# Mutating a minibinder against a winged helix-turn-helix protein

The target is a winged helix-turn-helix domain-containing protein from Nocardioides.

Target sequence: MTRSVSASRVATLVGEFDRSPAYAGLADALVLLIGDGRIALDTRLPSERVLTEALGVSRTTVTRAYTALREAGYAEARRGSGTFTRVPGGPARAHDRALLPRPGDDEAIDLNCAAPS

Starting binder sequence: SEAAERYRAIIRARREVMEDEGMSDEERARRLLQILREANQLQQAIRRMPQPSEQDILYYRFLEAMKRFLRRRIRRLRRRIRREARRRA

Co-folded model of the target and the binder:
């Protein structure tokens, strides 16, 4: 079973975000939604094209925001399946992250604030 | 845990401040600055833990994103406040 969040839902949750620069504001908003539990972990994010249309920003803005999420460990691409939310330092990688800023694994992401939204 | 409760309180406070459409720019900036200080304090508390849990480290990292958001929004509000003060002068 694959959990996903629609582009319209993401647009609603993100609301107004900082546009200076827009990609950084969008990336931070998405990270905060993950940290708030409003987007659950292991959730498929909308495609970059569809989110671009829903937000009314440039395609480059969304692409850079998703790249920033992936580089920071808050998203991962799954070949043929899309982009999924993560936290840095998931269970398989806890020991590999000694030199990086560290979040927890899947038990650490049980913020208990994650009611289905 | 105490870190989890403090983290949730920070999240709740930010949401309340951001969603209050009637709050003045001055009050909003003041409230966000208070939240920024609380985020810093929680991060310092986590940094001082001899054995922080993976969940505590996750809070620390989310608080980094929180602080970037707060700094940018406070800066934007301060610019608006200055601009409005000039119009009244």
């Amino acid at each position: 079973m694959t959990r996903s969040v629609s582009a319209s839902r993401v647009a609603t949750l993100v609301g107004e975000f900082d546009r200076s620069p827009a990609y950084a504001g969008l990336a931070d908003a998405l990270v905060l939604l993950i940290g708030d539990g409003r987007i659950a972990l292991d959730t498929r994010l909308p495609s970059e094209r569809v989110l671009t249309e829903a937000l009314g920003v440039s395609r480059t803005t969304v692409t850079r925001a998703y790249t920033a999420l992936r580089e920071a460990g808050y998203a991962e691409a799954r070949r043929g399946s899309g982009t999924f939310t993560r936290v840095p330092g998931g269970p398989a990688r806890a020991h590999d992250r000694a030199l990086l800023p560290r979040p927890g694994d899947d038990e650490a992401i049980d913020l208990n604030c994650a009611a289905p939204s | 845990s105490e870190a989890a409760e403090r983290y949730r309180a920070i999240i709740r406070a930010r949401r309340e401040v951001m969603e209050d459409e009637g709050m003045s720019d001055e009050e909003r900036a003041r409230r966000l600055l208070q939240i920024l200080r609380e985020a810093n304090q929680l991060q310092q508390a986590i940094r001082r833990m001899p054995q922080p849990s993976e969940q505590d480290i996750l809070y620390y990292r989310f608080l980094e994103a929180m602080k970037r958001f707060l700094r940018r929004r406070i800066r934007r509000l301060r610019r608006r406040i200055r601009r409005e003060a000039r119009r009244r002068a």

Every structure and binding outcome described here is predicted by computation rather than measured.

## Leu58Phe and Arg73Thr

With phenylalanine in place of the binder's Leu58 and threonine in place of Arg73, interaction with the target is predicted to be strongly disfavoured. Both lie in helix 3, where Leu58 rests against target Val87 and Pro103 and Arg73 grazes target Glu16. The variant cannot be placed reliably, so the cause is unclear. The starting sequence remains the working design.

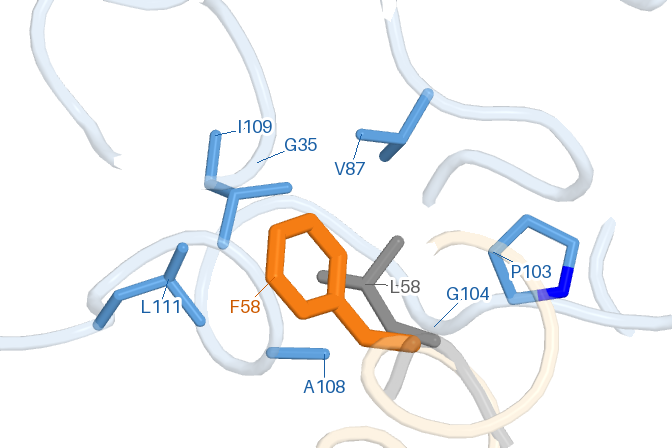
Phenylalanine (orange) in place of Leu58 (gray), overlaid on the earlier pose, with target residues including Val87 and Pro103 in blue. The close-ups each come from a single predicted structure, whose polar contacts are dashed; the discussion ignores those that don't recur across predictions.

## Phe62Tyr and Arg72Lys

Tyrosine in place of Phe62, with lysine in place of Arg72, weakens predicted binding. In a different pose, the tyrosine keeps target Ile34 and Gly35 but loses Val31 and Tyr74. Arg72 forms salt bridges with target Asp18 and Asp28, whereas lysine merely brushes target Ala24. Either loss could matter, and neither mutation is kept.

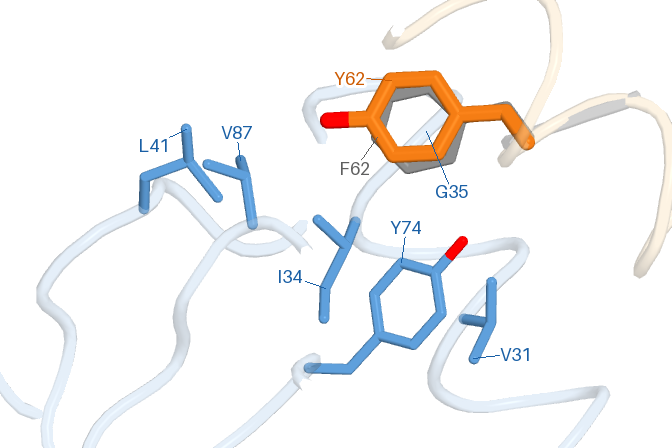
Tyrosine in place of Phe62, shown in the new pose with target Val31, Ile34, Gly35 and Tyr74.

## Tyr59His and Arg72Leu

With histidine in place of Tyr59 and leucine in place of Arg72, binding is expected to decrease relative to the working design. Position 59 has no lasting target contact either way. Leucine cannot pair with target Asp18 and Asp28, and the pose changes, making the lost arginine the likelier cause. Both mutations are dropped.

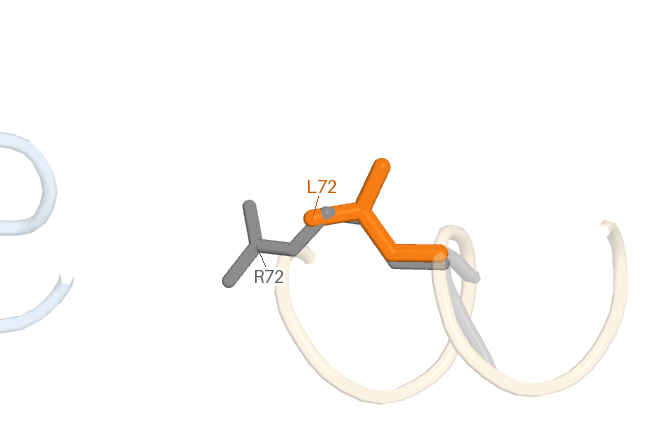
Leucine in place of Arg72, shown in the new pose with no target residue near enough to draw.

## Arg15Phe and Phe62Leu

Predicted affinity with phenylalanine in place of Arg15 and leucine in place of Phe62 is greatly reduced. Arg15, in helix 1, lies against target Arg38, while Phe62 covers the patch around target Val31 and Ile34. Leucine may fill that patch poorly, but no dependable pose emerges to show this. The pair is discarded.

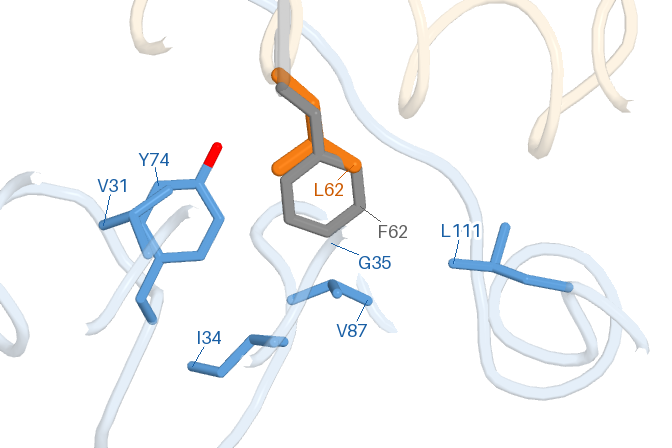
Leucine in place of Phe62, overlaid on the earlier pose beside target Val31, Ile34 and Tyr74.

## Arg15Ile and Arg61Gln

With isoleucine in place of Arg15 and glutamine in place of Arg61, interaction with the target is predicted to be favoured. Arg15 holds a positive charge near target Arg38, whereas isoleucine makes no stable contact. In helix 3, Arg61 leans on target Pro88, while glutamine only skims Pro88 and Tyr74. The pose shifts, bringing binder Arg14 against target Leu32. Relief of charge repulsion is a plausible reason, though the two effects cannot be separated. Both mutations enter the working design.

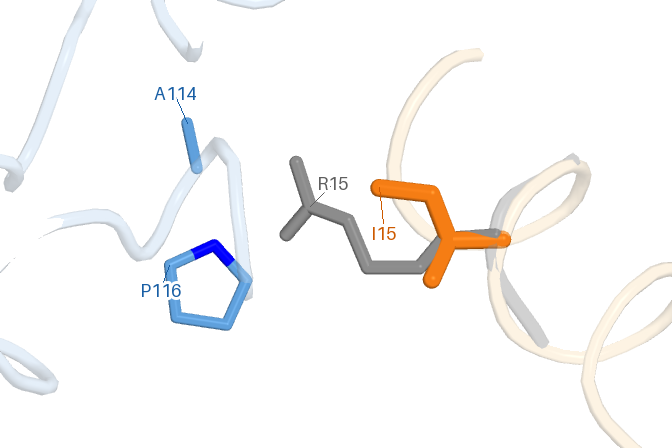
Isoleucine in place of Arg15, shown in the new pose with target Ala114 and Pro116.

## Ala65Val

Valine in place of Ala65 greatly strengthens predicted binding. From this helix 3 position, alanine reaches only target Val31, while valine also meets target Asp28. Its two extra methyl groups probably fill spare room against the target helix, burying more surface with little flexibility to lose. Val65 joins the working design.

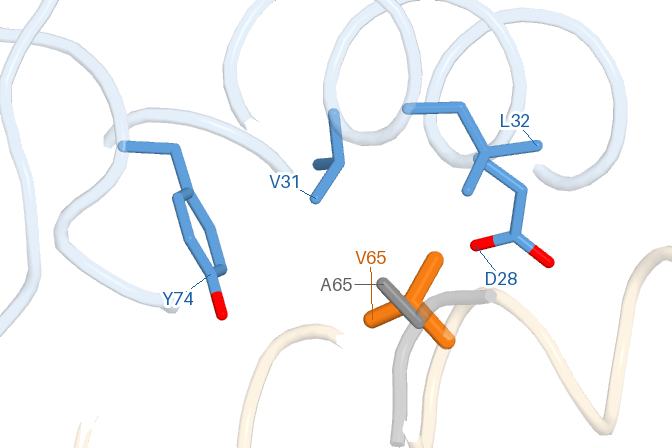
Valine in place of Ala65, with target Asp28, Val31, Leu32 and Tyr74.

## Ser1His and Val65Ile

With histidine in place of Ser1 and isoleucine in place of Val65, binding is expected to decrease. The first residue has no steady partner in either form, and isoleucine touches target Asp28 and Val31 as valine does. The contacts do not explain the loss, although isoleucine may be too bulky. Neither mutation is kept.

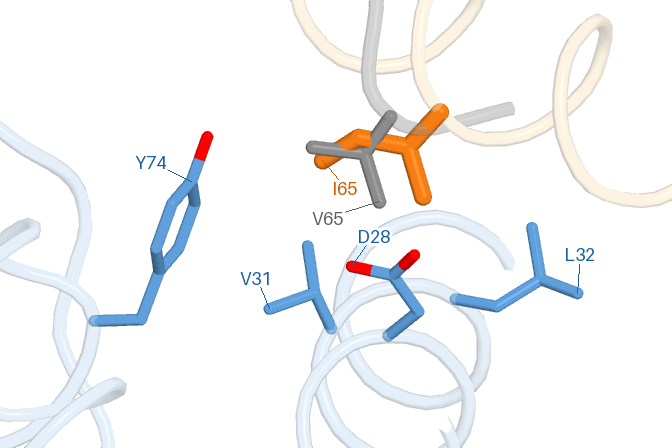
Isoleucine in place of Val65, near target Asp28 and Val31.

## Arg68Tyr and Arg76Pro

Modelled affinity with tyrosine in place of Arg68 and proline in place of Arg76 is sharply reduced. These helix 3 arginines form salt bridges with target Asp28 and Glu16, respectively, and the variant has no trustworthy pose. Both replacements remove a positive charge, and proline may also distort the helix. The working design keeps its arginines.

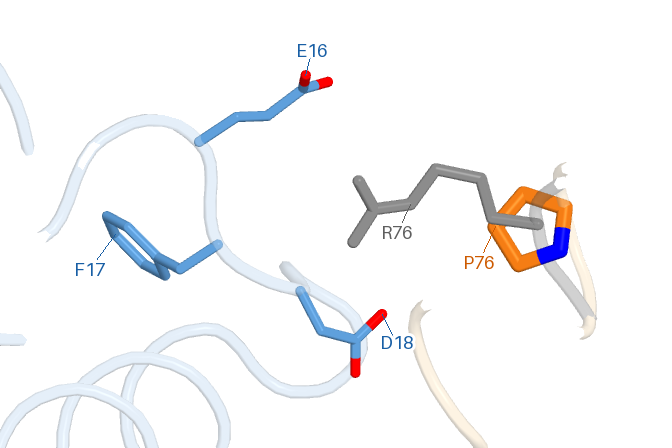
Proline in place of Arg76, overlaid on the earlier pose beside target Glu16, Phe17 and Asp18.

## Arg14Lys and Arg68Thr

With lysine in place of Arg14 and threonine in place of Arg68, interaction is predicted to be heavily disfavoured. Arg14 lies on target Leu32 and pairs with Asp36, while Arg68 pairs with target Asp28. Lysine keeps the charge but lacks arginine's broad hydrogen-bonding tip, and threonine is short and neutral. Either could contribute, since the variant's placement is uncertain. Both are dropped.

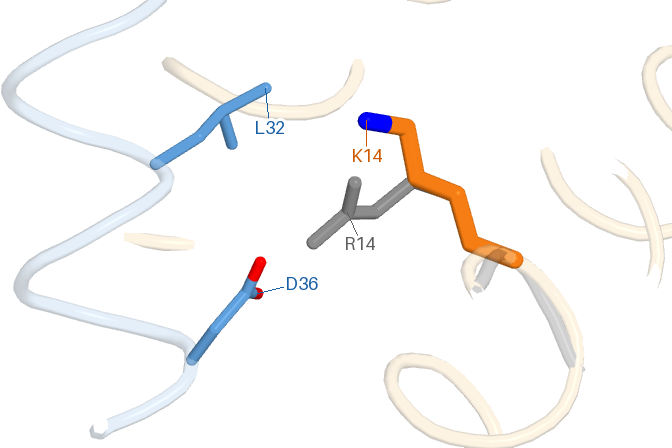
Lysine in place of Arg14, overlaid on the earlier pose beside target Leu32 and Asp36.

## Ala4Ser and Leu58Met

Serine in place of Ala4, with methionine in place of Leu58, weakens computed binding. Position 4 stays out of the interface. Leu58 now touches target Val87 and Leu99, but methionine keeps only Val87, and binder Gln55 also loses Leu99 as the pose shifts. Binder Arg47, Glu54 and Ile57 gain contacts with target Pro101, Pro91 and Ala94, respectively, which apparently do not compensate. The variant is set aside.

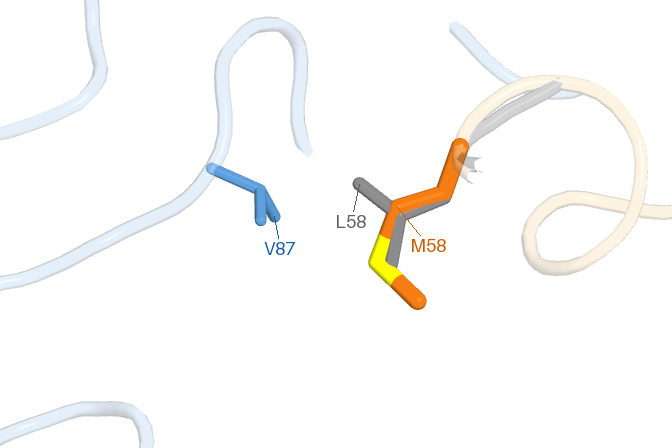
Methionine in place of Leu58, shown in the new pose with target Val87.

## Ile57Leu

With leucine in place of Ile57, binding is expected to stay about level with the working design. Neither side chain engages the target consistently. A shift in pose adds a salt bridge from binder Arg76 to target Asp18, without evident benefit. Ile57 stays.

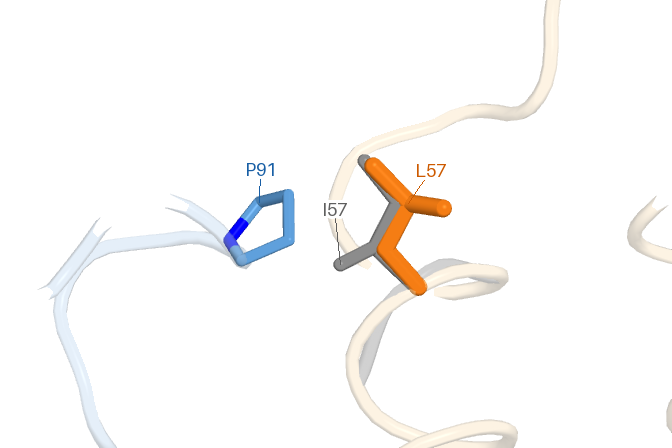
Leucine in place of Ile57, shown in the new pose with target Pro91.

## Ile11Leu

Predicted affinity with leucine in place of Ile11 is reduced. Both isomers reach from helix 1 to target Asp36, so the contacts offer no explanation, though their different branching may alter the fit. Ile11 is retained.

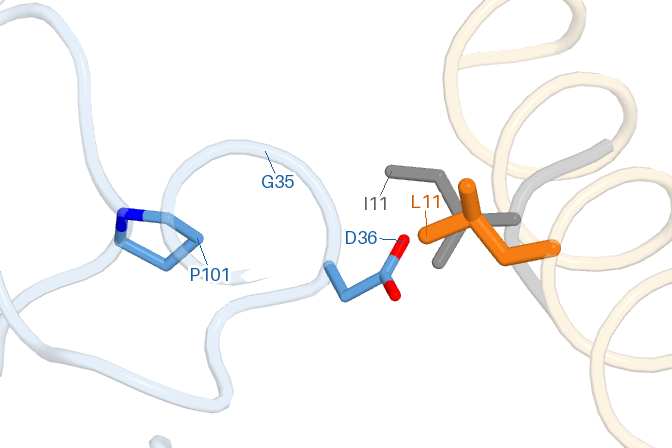
Leucine in place of Ile11, with target Gly35, Asp36 and Pro101.

## Arg68Met

With methionine in place of Arg68, interaction is predicted to be strongly disfavoured. Methionine is long and flexible but cannot reproduce the salt bridge to target Asp28, and no reliable pose is found. This single mutation isolates Arg68 and suggests that its charged tip is what matters, consistent with the tyrosine and threonine variants. Arg68 stays.

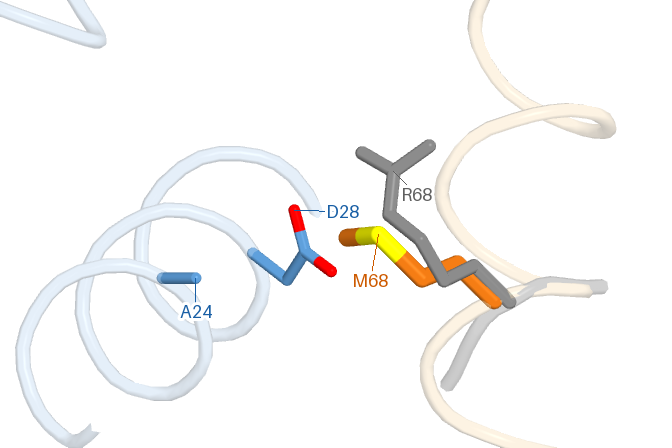
Methionine in place of Arg68, overlaid on the earlier pose beside target Ala24 and Asp28.

## Arg14His and Phe62Gly

Histidine in place of Arg14, with glycine in place of Phe62, greatly weakens predicted binding. In the working design, Phe62 nestles among target Val31, Ile34, Gly35, Tyr74, Val87 and Leu100. Glycine would leave that patch uncovered and may loosen the helix, while histidine is unlikely to preserve the salt bridge to target Asp36. Without a credible pose, these remain inferences. Neither mutation is kept.

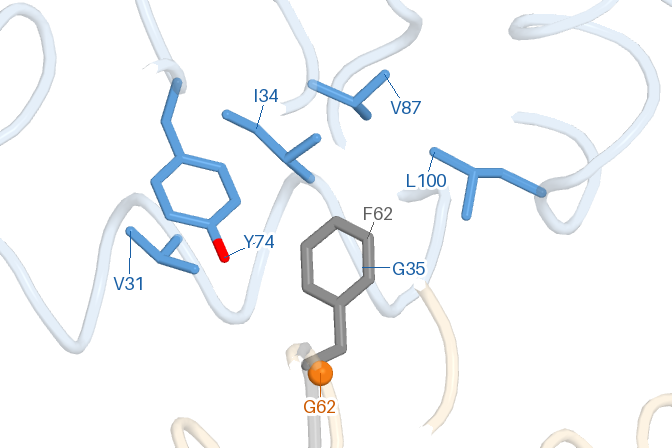
Glycine in place of Phe62, overlaid on the earlier pose among target Val31, Ile34, Tyr74, Val87 and Leu100.

## Glu19His and Glu54Arg

With histidine in place of Glu19 and arginine in place of Glu54, binding is expected to remain roughly level. Glu19 in helix 1 and Glu54 in helix 3 form salt bridges with target Arg38 and Arg93, respectively. Both bridges disappear, the new arginine only brushing the target loop around Pro88, while binder Tyr7 gains packing against target Gly35. These bridges seem dispensable, or their loss is offset. The working design is unchanged.

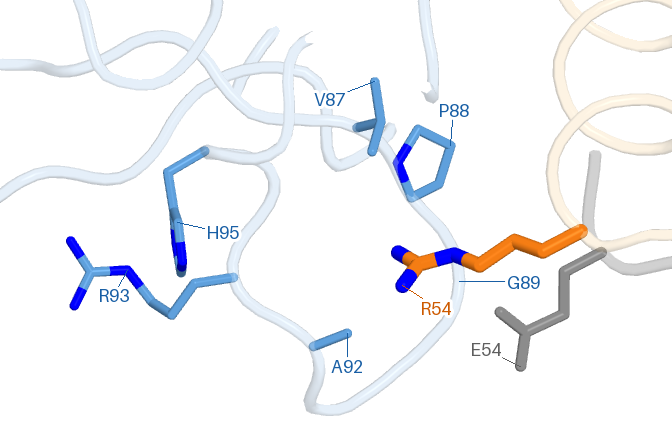
Arginine in place of Glu54, near target Val87, Pro88, Ala92 and Arg93.

## Arg14Asn and Val65His

Computed affinity with asparagine in place of Arg14 and histidine in place of Val65 is much reduced. Neutral asparagine cannot form Arg14's salt bridge to target Asp36, and a polar ring may crowd the space valine occupies against target Asp28 and Val31. The model settles on no clear arrangement, and both mutations are dropped.

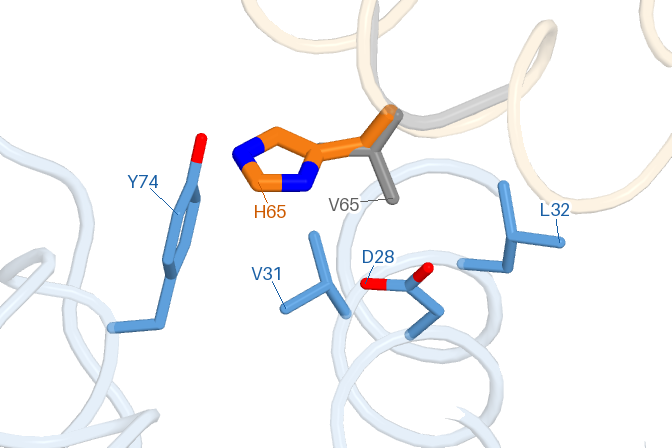
Histidine in place of Val65, overlaid on the earlier pose beside target Asp28 and Val31.

## Leu58Lys and Phe69Lys

With lysine in place of both Leu58 and Phe69, interaction is predicted to be severely disfavoured. Leu58 meets target Val87 and Leu99, and Phe69 covers target Leu32. Burying charges against these nonpolar residues is probably costly, although the variant's pose is too uncertain to show it. Neither lysine is kept.

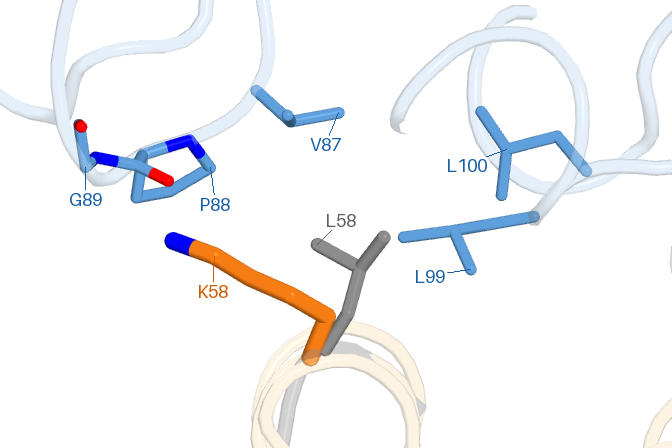
Lysine in place of Leu58, overlaid on the earlier pose beside target Val87, Leu99 and Leu100.

## Phe69Leu

Leucine in place of Phe69 greatly weakens predicted binding. Leucine still touches target Leu32 and adds Asp28, and binder Tyr7 gains packing against target Gly35. However, the shifted pose separates binder Gln55 from target Leu99 and breaks the salt bridge from binder Arg76 to target Glu16. The aromatic ring may therefore help seat the whole of helix 3. Phe69 stays.

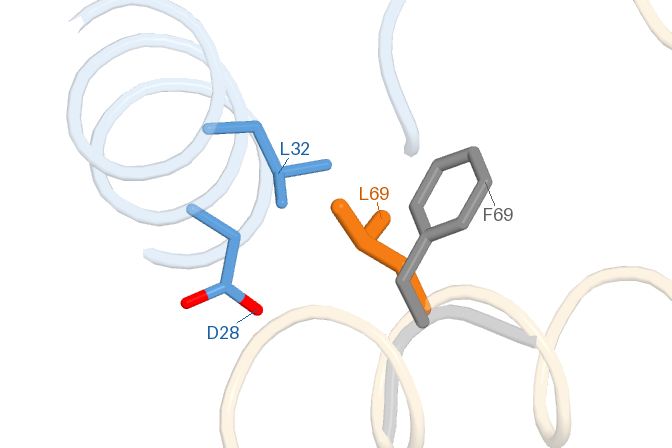
Leucine in place of Phe69, shown in the new pose with target Asp28 and Leu32.

## The final design

The best design carries isoleucine in place of Arg15, glutamine in place of Arg61 and valine in place of Ala65. It is predicted to bind far better than the starting binder, and its interface is modelled with confidence.

Final binder sequence: SEAAERYRAIIRARIEVMEDEGMSDEERARRLLQILREANQLQQAIRRMPQPSEQDILYYQFLEVMKRFLRRRIRRLRRRIRREARRRA

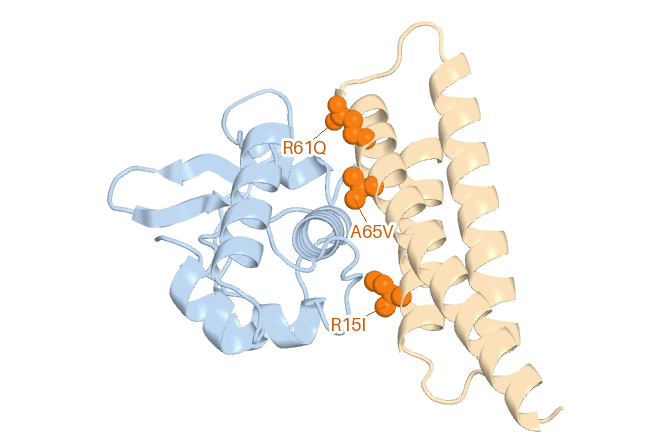
The final complex, with the target pale blue, the binder pale orange and the mutated side chains Ile15, Gln61 and Val65 as orange spheres.

## What this target wants from a binder

The predictions favour a closely fitted nonpolar face on binder helix 3. Phe62 occupies the patch around target Val31, Ile34 and Tyr74, Leu58 meets target Val87 and Leu99, and Met66 and Phe69 cover target Leu32. Single mutations support valine over alanine at position 65 and phenylalanine over leucine at 69. Support for Leu58 and Phe62 comes only from paired mutations, and Met66 is untested.

They also favour arginines facing the target's acidic residues: binder Arg14 at target Asp36, Arg68 at Asp28, Arg72 at Asp18 and Asp28, and Arg76 at Glu16. The evidence is most direct for Arg68. On helix 1, isoleucine is preferred to leucine at position 11, and Tyr7 supplies a hydrogen bond to the backbone of target Gly35.

The predictions argue against neutralising those arginines, putting charge into the nonpolar face or shrinking its aromatic rings. More tentatively, they discourage side chains larger than valine at binder position 65 and a positive charge beside target Arg38.